User: What is the target?

Reply: It is a bacterial DUF4160 domain-containing protein, possibly just one domain of it.

User: And the site?

Reply: An exposed loop, flanked by strand residues and a helix.

User: Here are the sequences, with a nanobody as the binder.

Target: MGKVRRGGYIIVWWAGDHEPRHVHVKTSSGRKLGRLDITAMQGLEGWLPDRKLIEVIQQLKTEGRL

Starting nanobody: QVQLVESGGGSVQAGGSLRLSCVASGDTDSINVYGWFRQAPGKEREGVAALYILLGTTYYADSVKGRFTVSLDNAKNTVYLQMNSLKPEDTALYYCAATKGTASLKPKPEEYDYWGQGTQVTVSA

This is the structural model for those sequences.
């Protein structure tokens, strides 16, 4: 399990979670956004990440955590 | 601190076309999604189209698919709604809207922070 609070988001992911490869996202205030497909960079439930969320995901990939 | 100003509304006969414009000013570089909404008298405001800036993904309501096209001219900070094959049921006050935050692909008015004044479209039989 990975978990990070960054950029106003709480992001959680699990090794061996169901495809497509995704993370679970909440805002820091606790509002659940859902699952983000980190290859397509779109929400699996039909939502659109903002620029800051995209930047956080890219940072985590660069850090080797995603 | 985004201002949106719509134009291009008017009266047209069924089968005709109109092109709505929405000029954005202020902190437009931070906009994540533009949306077009419409509201007919006695009805709730409904999402018509949306444009996700980062990936260029578009959404259209089923009632307008194949007839309406949303686009952006970055040089003019202007969002367009091309409306073809217009029908009387397209008669409504049309609003341009924008948000800097996350949003649903199918537009929900409560997710949009910035709104234009609206431009009237009237389609006669």
């Amino acid at each position: 399990m990975g978990k990070v609070r960054r950029g106003g988001y709480i992001i959680v992911w699990w090794a061996g979670d169901h495809e497509p490869r995704h993370v679970h996202v909440k805002t820091s205030s606790g509002r659940k956004l859902g699952r983000l497909d980190i290859t397509a960079m779109q929400g699996l439930e039909g939502w659109l990440p903002d620029r800051k969320l995209i930047e956080v995901i890219q940072q985590l990939k660069t850090e080797g955590r995603l | 601190q985004v201002q949106l100003v719509e134009s291009g509304g008017g009266s047209v006969q069924a089968g005709g076309s109109l092109r709505l414009s929405c000029v954005a000013s202020g902190d437009t570089d931070s906009i994540n999604v533009y949306g077009w909404f419409r509201q007919a008298p006695g009805k709730e405001r409904e999402g018509v189209a949306a444009l996700y800036i980062l990936l260029g993904t578009t959404y259209y309501a089923d009632s307008v698919k194949g007839r309406f096209t949303v686009s952006l001219d970055n040089a003019k900070n202007t969002v367009y709604l091309q409306m073809n094959s217009l029908k009387p049921e397209d008669t409504a006050l049309y609003y341009c809207a924008a948000t800097k935050g996350t949003a649903s692909l199918k537009p929900k008015p409560e997710e949009y922070d910035y709104w234009g004044q609206g431009t009237q479209v009237t389609v006669s039989a």

How do they meet?

Reply: All structures and binding outcomes here are predicted, not measured. Numbering is sequential along each chain. In CDR1, the binder's Asp29 backbone hydrogen-bonds to target Arg51. Binder Asn32 and, in CDR2, Tyr52 bond to the target's Pro49 backbone, while binder Leu54 rests on target Ile54. In CDR3, Thr102 lies against target Pro49 and Asp50, and binder Ala103 and Leu105 form backbone-to-backbone hydrogen bonds with target Leu48 and Gly46, respectively.

User: Would the S30F, L55F mutant bind better or worse than this baseline?

Reply: Neither; the prediction is about the same. Binder Phe30 leans on target Arg51, which serine only grazed, and Phe55 settles against target Met41 and Ile54. The added contact brings no evident gain, so the baseline stays.

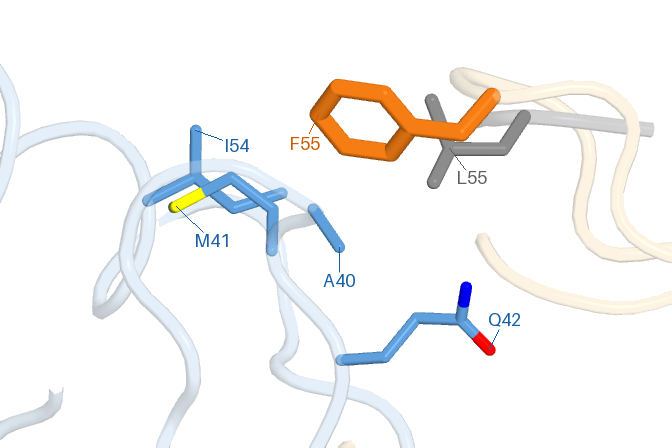
L55F near target Ala40, Met41, Gln42 and Ile54, with the old side chain gray, the new one orange and target residues blue. The close-ups each come from a single predicted structure, whose polar contacts are dashed; the text follows the consensus of the predictions, so the two can differ.

User: Are D29Q and Y52L gain-of-affinity substitutions?

Reply: Together, yes: predicted affinity improves, making this the baseline. Binder Leu52 keeps target Leu48 but gives up tyrosine's contacts with Pro49. The backbone bond to target Arg51 passes from binder position 29 to Ile31, while binder Leu55 gains target Ile54 and binder Thr57 gains target Gln42. The smaller leucine may let the loops settle closer.

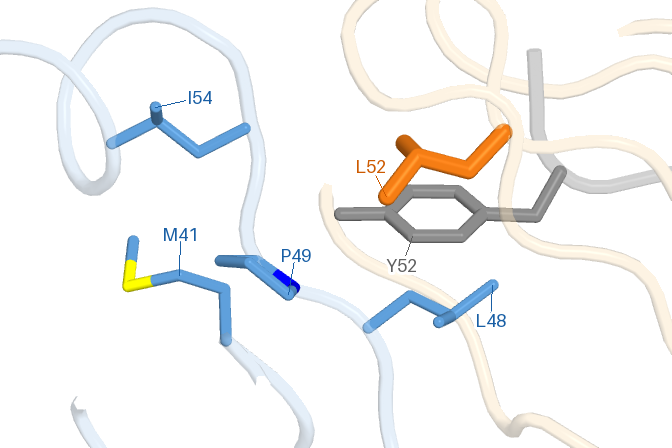
Y52L with target Met41, Leu48, Pro49 and Ile54.

User: I'm tempted to drop I31P with A103G. Would I miss a better binder?

Reply: No, predicted binding declines, and the mutant cannot be placed reliably. Both binder positions made backbone bonds, to target Arg51 and Leu48. Proline restricts the backbone and lacks an amide hydrogen, while glycine loosens it, so either could disturb them.

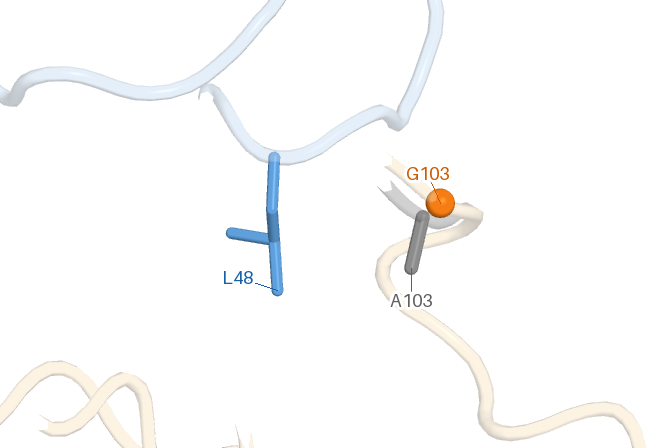
A103G beside target Leu48.

User: Would T102I with A103G bind better or worse?

Reply: Far worse, by prediction, with no dependable pose. Binder Thr102 sat against target Pro49 and Asp50. Isoleucine may crowd that spot, or glycine may again loosen the neighboring backbone pairing.

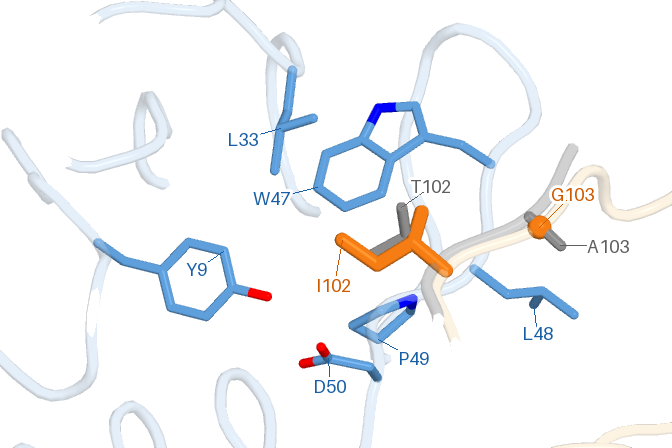
T102I and A103G with target Tyr9, Leu33 and Trp47 through Asp50.

User: Do S30P and L55P raise affinity?

Reply: No, predicted affinity falls sharply and the docking is uncertain. Binder Ser30 hardly met the target, but Leu55 covered target Met41 and Ile54. Proline lacks that reach, and could distort either loop.

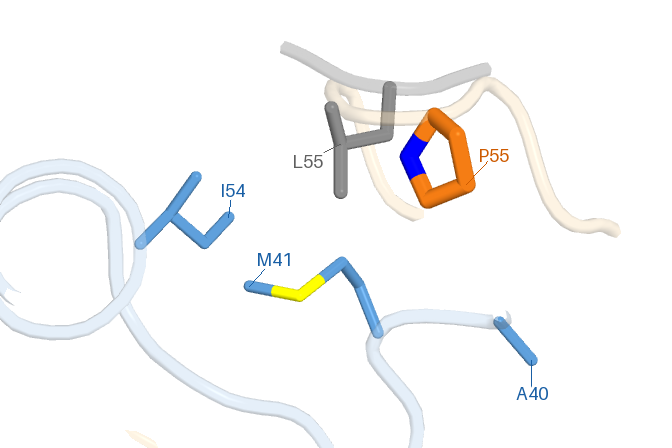
L55P with target Ala40, Met41 and Ile54.

User: Would skipping L55V, T102K, A103L and L105S cost me a better binder?

Reply: No, this mutant is predicted to bind much worse, with no clear placement. Binder positions 55 and 105 lose hydrophobic reach toward target Ile54 and Leu48, while 102 gains a charge beside target Pro49 and 103 gains bulk. Any of these could contribute.

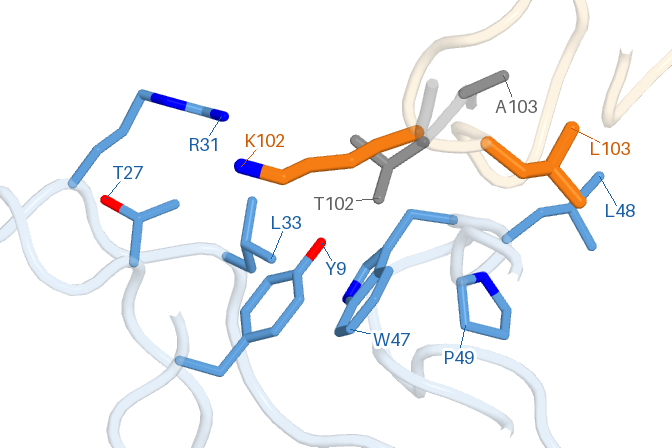
T102K and A103L on the baseline pose, with target Tyr9, Leu33, Trp47, Leu48 and Pro49.

User: How does S30T with L105V compare with the baseline?

Reply: It is predicted to bind better and becomes the baseline. Binder Val105 keeps the backbone bond to target Gly46 and adds Trp47 to its contacts with Gly46 and Leu48. Binder Thr30 still only brushes target Arg51, and binder Thr57 loses target Gln42. Valine's compact branching may suit the extended loop, though its effect is not isolated.

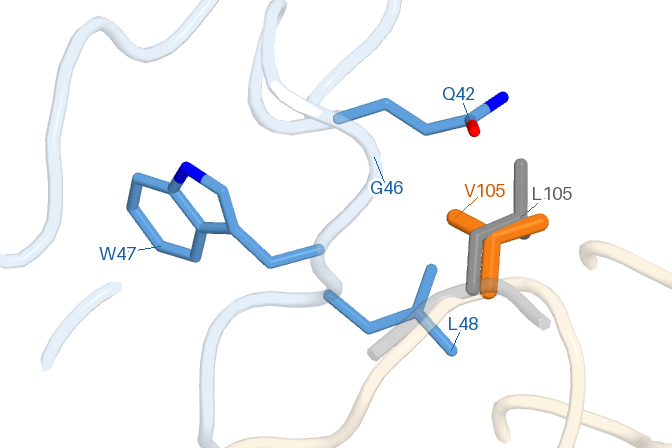
L105V with target Gln42, Gly46, Trp47 and Leu48.

User: Are A103F and V105R a gain for affinity?

Reply: No, a large loss is predicted, and the pose is unresolved. Both binder positions paired with the target's backbone, at Leu48 and Gly46. Such close approach may leave little room for a ring or a long, charged chain.

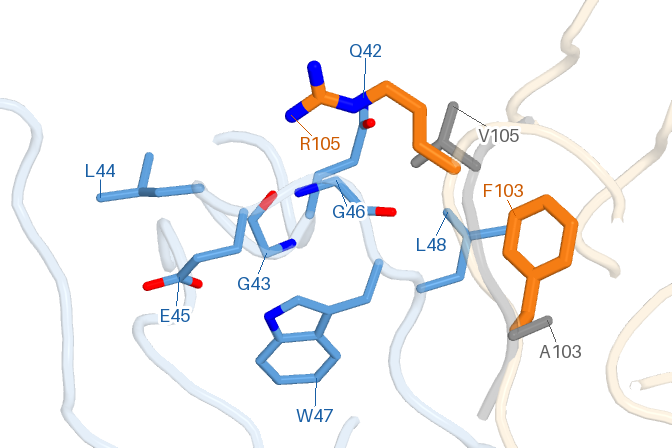
V105R and A103F on the baseline pose, along target Gln42 through Leu48.

User: Can I drop K100R, G101S, A103S and S104R without missing anything?

Reply: Yes, predicted binding drops steeply, with no trustworthy pose. Of these binder residues, only Ala103 made a substantial contact, its bond to target Leu48. The contacts don't explain the loss, though an altered CDR3 shape might.

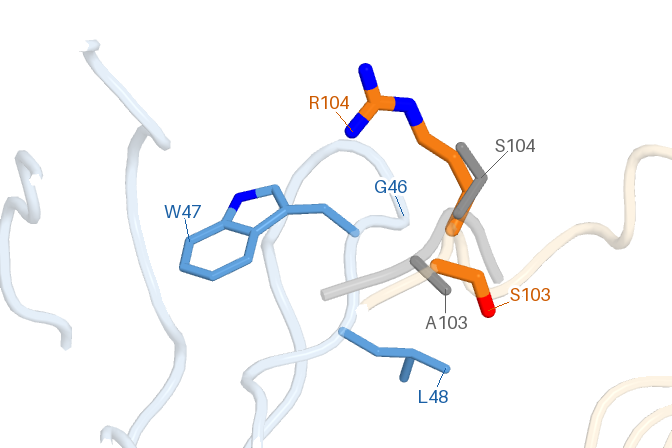
S104R and A103S with target Gly46, Trp47 and Leu48.

User: Would I31L, L54V, L55A and S104N bind better or worse?

Reply: Far worse in the prediction, although most contacts survive. Binder Leu31 still bonds to target Arg51, Val54 still meets target Arg51 and Ile54, and Asn104 remains peripheral. Binder Val33 and Leu52 even gain contacts. However, binder Ala55 keeps target Met41 while losing Ile54, so thinner coverage of the helix is a plausible cause.

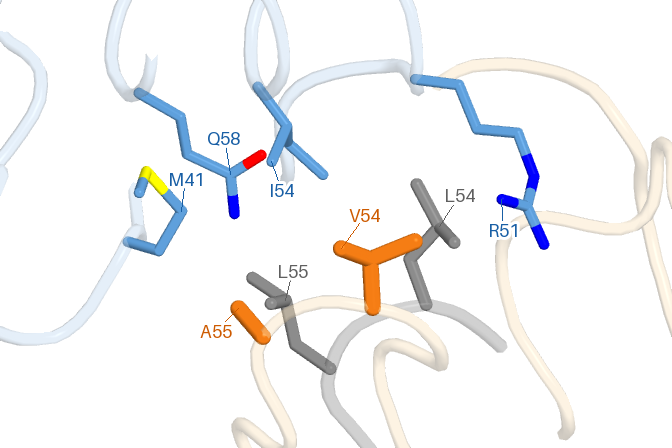
L54V and L55A with target Met41, Arg51, Ile54 and Gln58.

User: Do V33Q and T57L improve affinity?

Reply: No, computed affinity is greatly reduced and no reliable complex emerges. Binder Val33 and Thr57 only skimmed target Leu48 and Gln42, so the contacts offer little explanation.

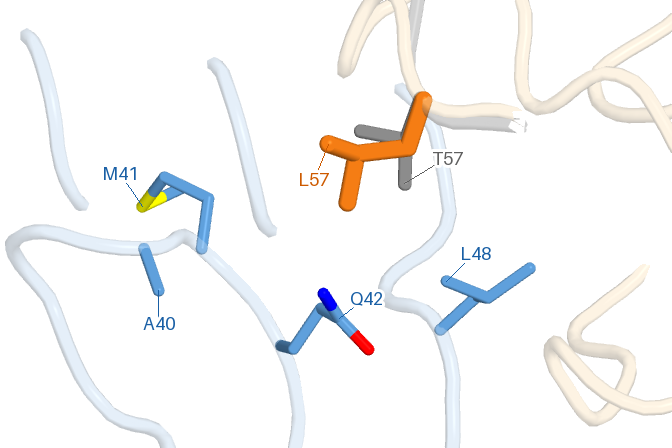
T57L on the baseline pose, with target Ala40, Met41, Gln42 and Leu48.

User: I'm inclined to drop the reversions L52Y and V105L. Would I lose a better binder?

Reply: No, predicted binding declines. Binder Tyr52 regains its hydrogen bond to target Pro49, but Leu105 loses side-chain contact with target Gly46 and Trp47, and binder Leu55 leaves target Ile54. The restored bond apparently cannot make up for the poorer fit.

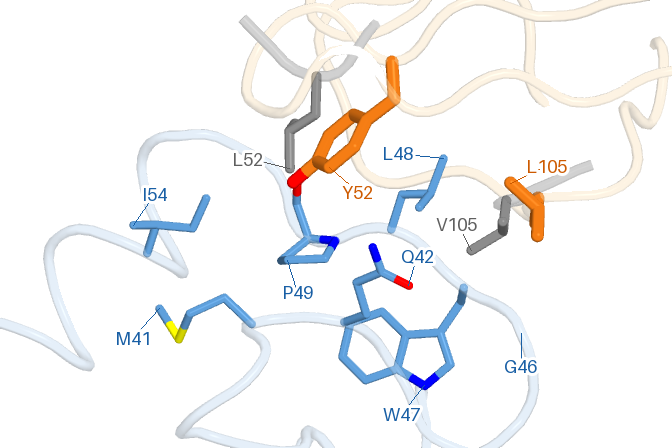
V105L and L52Y with target Met41, Gln42, Gly46 through Pro49, and Ile54.

User: Is the S104T, V105F mutant a better or worse binder?

Reply: It is expected to be much worse, and its position is uncertain. Binder Ser104 made little contact, whereas Val105 nestled against target Gly46, Trp47 and Leu48. Phenylalanine is hydrophobic too, but may be too large there.

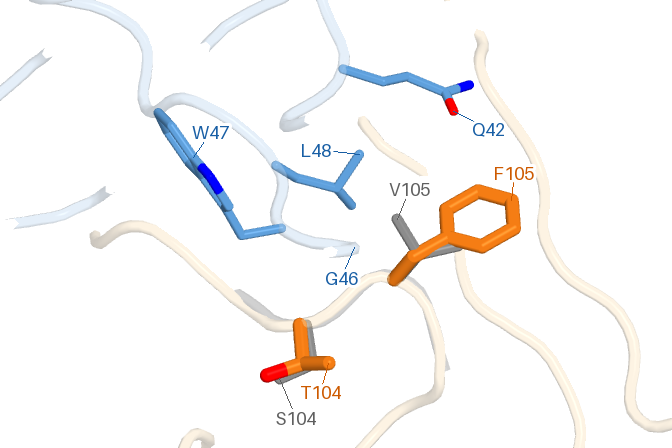
V105F and S104T with target Gln42, Gly46, Trp47 and Leu48.

User: Do V33I, K100R, T102S and S104N add affinity?

Reply: No, they reduce predicted affinity. Binder Ile33 gains target Leu48, and Arg100 and Asn104 stay marginal. Binder Ser102 keeps target Pro49 but loses Asp50, hinting that threonine's methyl group fills useful space.

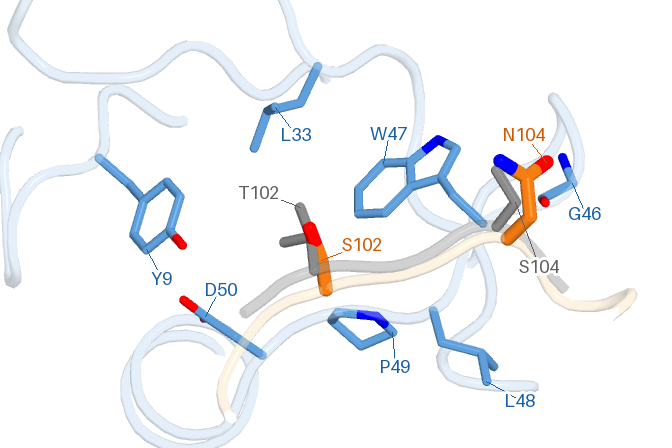
T102S and S104N with target Tyr9, Leu33 and Gly46 through Asp50.

User: Would leaving out I31L, K100S, T102V and A103V mean missing a better binder?

Reply: Yes, keep it; it is predicted to bind better and becomes the baseline. Binder Val102, shaped like threonine but nonpolar, adds target Trp47 to Pro49 and Asp50. Binder Val103 keeps its backbone bond and now also presses against target Leu48. Binder Leu31 retains the bond to target Arg51, Ser100 stays peripheral, and Leu52 gains target Ile54. The valines plausibly fill out the hydrophobic fit, but all four substitutions share the result.

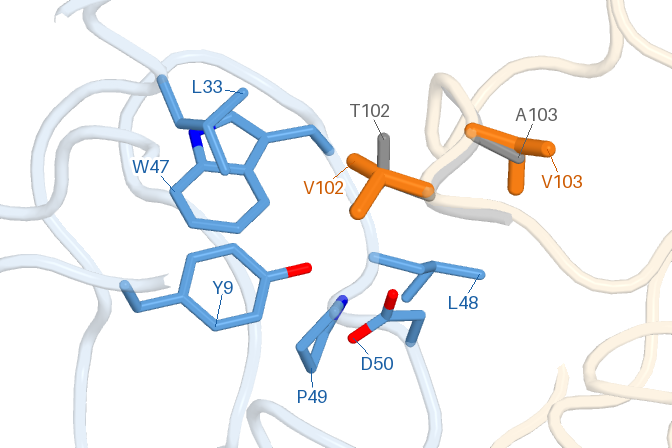
T102V and A103V with target Tyr9, Leu33 and Trp47 through Asp50.

User: Would L55S with S104K bind better or worse?

Reply: Far worse is the prediction, without a settled pose. Binder Leu55 bridged target Met41 and Ile54, which small, polar serine is unlikely to manage. Lys104 also adds charge at a previously marginal binder position.

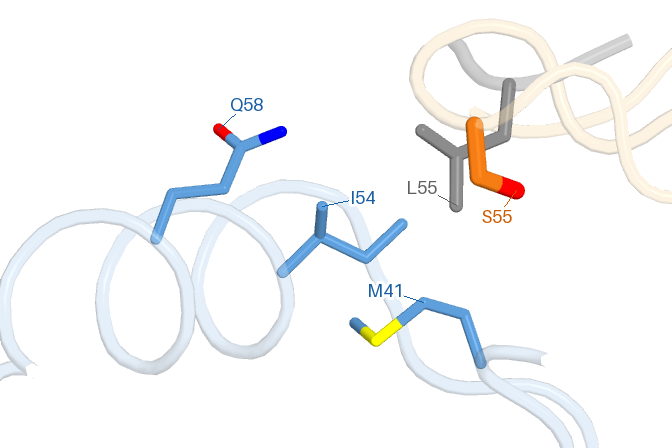
L55S with target Met41, Ile54 and Gln58.

User: Are N32D and V103G gain-of-affinity substitutions?

Reply: No, modelled affinity drops heavily and the arrangement is unclear. Binder Asn32 bonded to the target's Pro49 backbone beside Asp50; aspartate loses that donor and brings like charges together. Binder Gly103 also removes the side chain that met target Leu48.

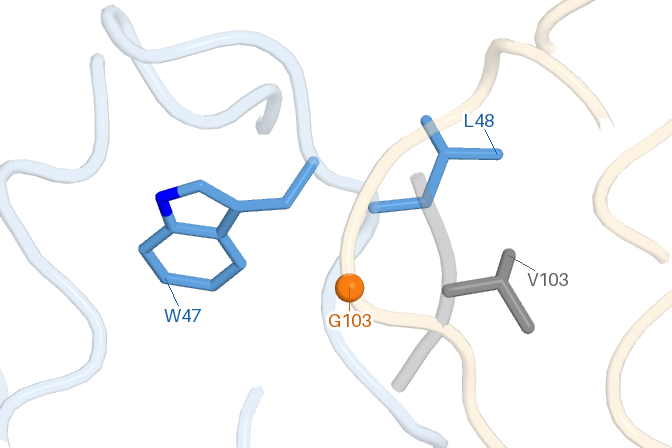
V103G on the baseline pose, with target Trp47 and Leu48.

User: Would I miss a better binder by dropping L31Y, L52F, I53L and L54E?

Reply: No, predicted binding is far weaker, with no convincing placement. Binder Leu52 and Leu54 both lay against target Ile54. A bulkier ring and a charge may suit that nonpolar surface poorly, and binder Tyr31 could upset the bond to target Arg51.

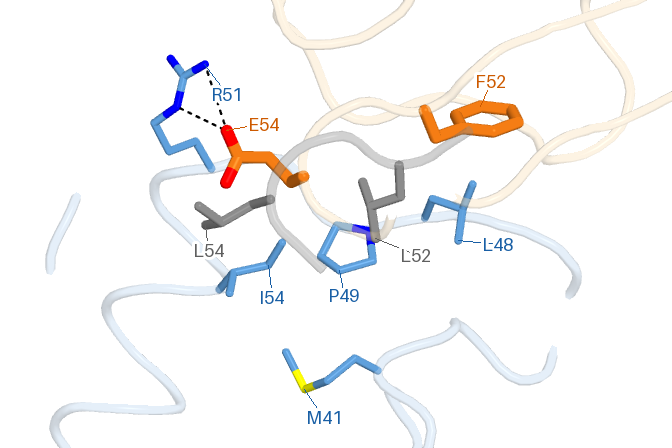
L54E and L52F with target Met41, Leu48, Pro49, Arg51 and Ile54.

User: Would L54W, G101N, V102N and V105K bind better or worse?

Reply: Much worse, as predicted, and the pose is indeterminate. Binder Val102 and Val105 both touched target Trp47, a surface probably ill suited to asparagine or lysine. Binder Trp54 may also crowd target Ile54.

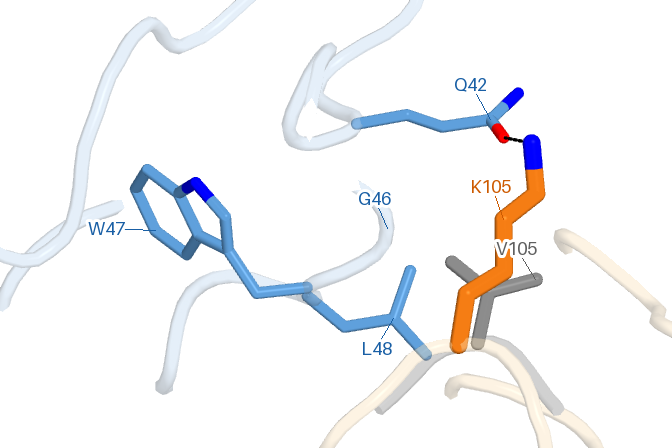
V105K with target Gln42, Gly46, Trp47 and Leu48.

User: Which design is best overall?

Reply: The one carrying D29Q, S30T, I31L, Y52L, K100S, T102V, A103V and L105V. It is predicted to bind far better than the start, with a confidently modelled interface.

Its sequence: QVQLVESGGGSVQAGGSLRLSCVASGDTQTLNVYGWFRQAPGKEREGVAALLILLGTTYYADSVKGRFTVSLDNAKNTVYLQMNSLKPEDTALYYCAATSGVVSVKPKPEEYDYWGQGTQVTVSA

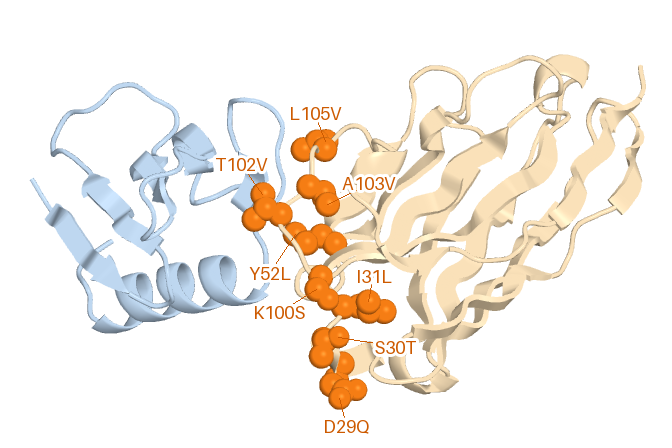
The final complex, with the target pale blue, the binder pale orange and side chains changed from the start as orange spheres.

User: What does this target want from a binder?

Reply: The predictions favor backbone pairing with its loop, supported by compact hydrophobic side chains. Binder positions 103 and 105 bond to target Leu48 and Gly46, and valines at 102, 103 and 105 cover target Gly46 through Asp50. Binder leucines at 52, 54 and 55 gather around target Ile54, with Leu55 also reaching Met41. In CDR1, binder Asn32 bonds to target Pro49, and the Leu31 backbone to target Arg51.

The predictions disfavor glycine at binder position 103, bulky or polar residues at 105, short side chains at 55, prolines in the contact loops and new charges at the main contacts. Every mutant combines substitutions, so these individual preferences remain inferences.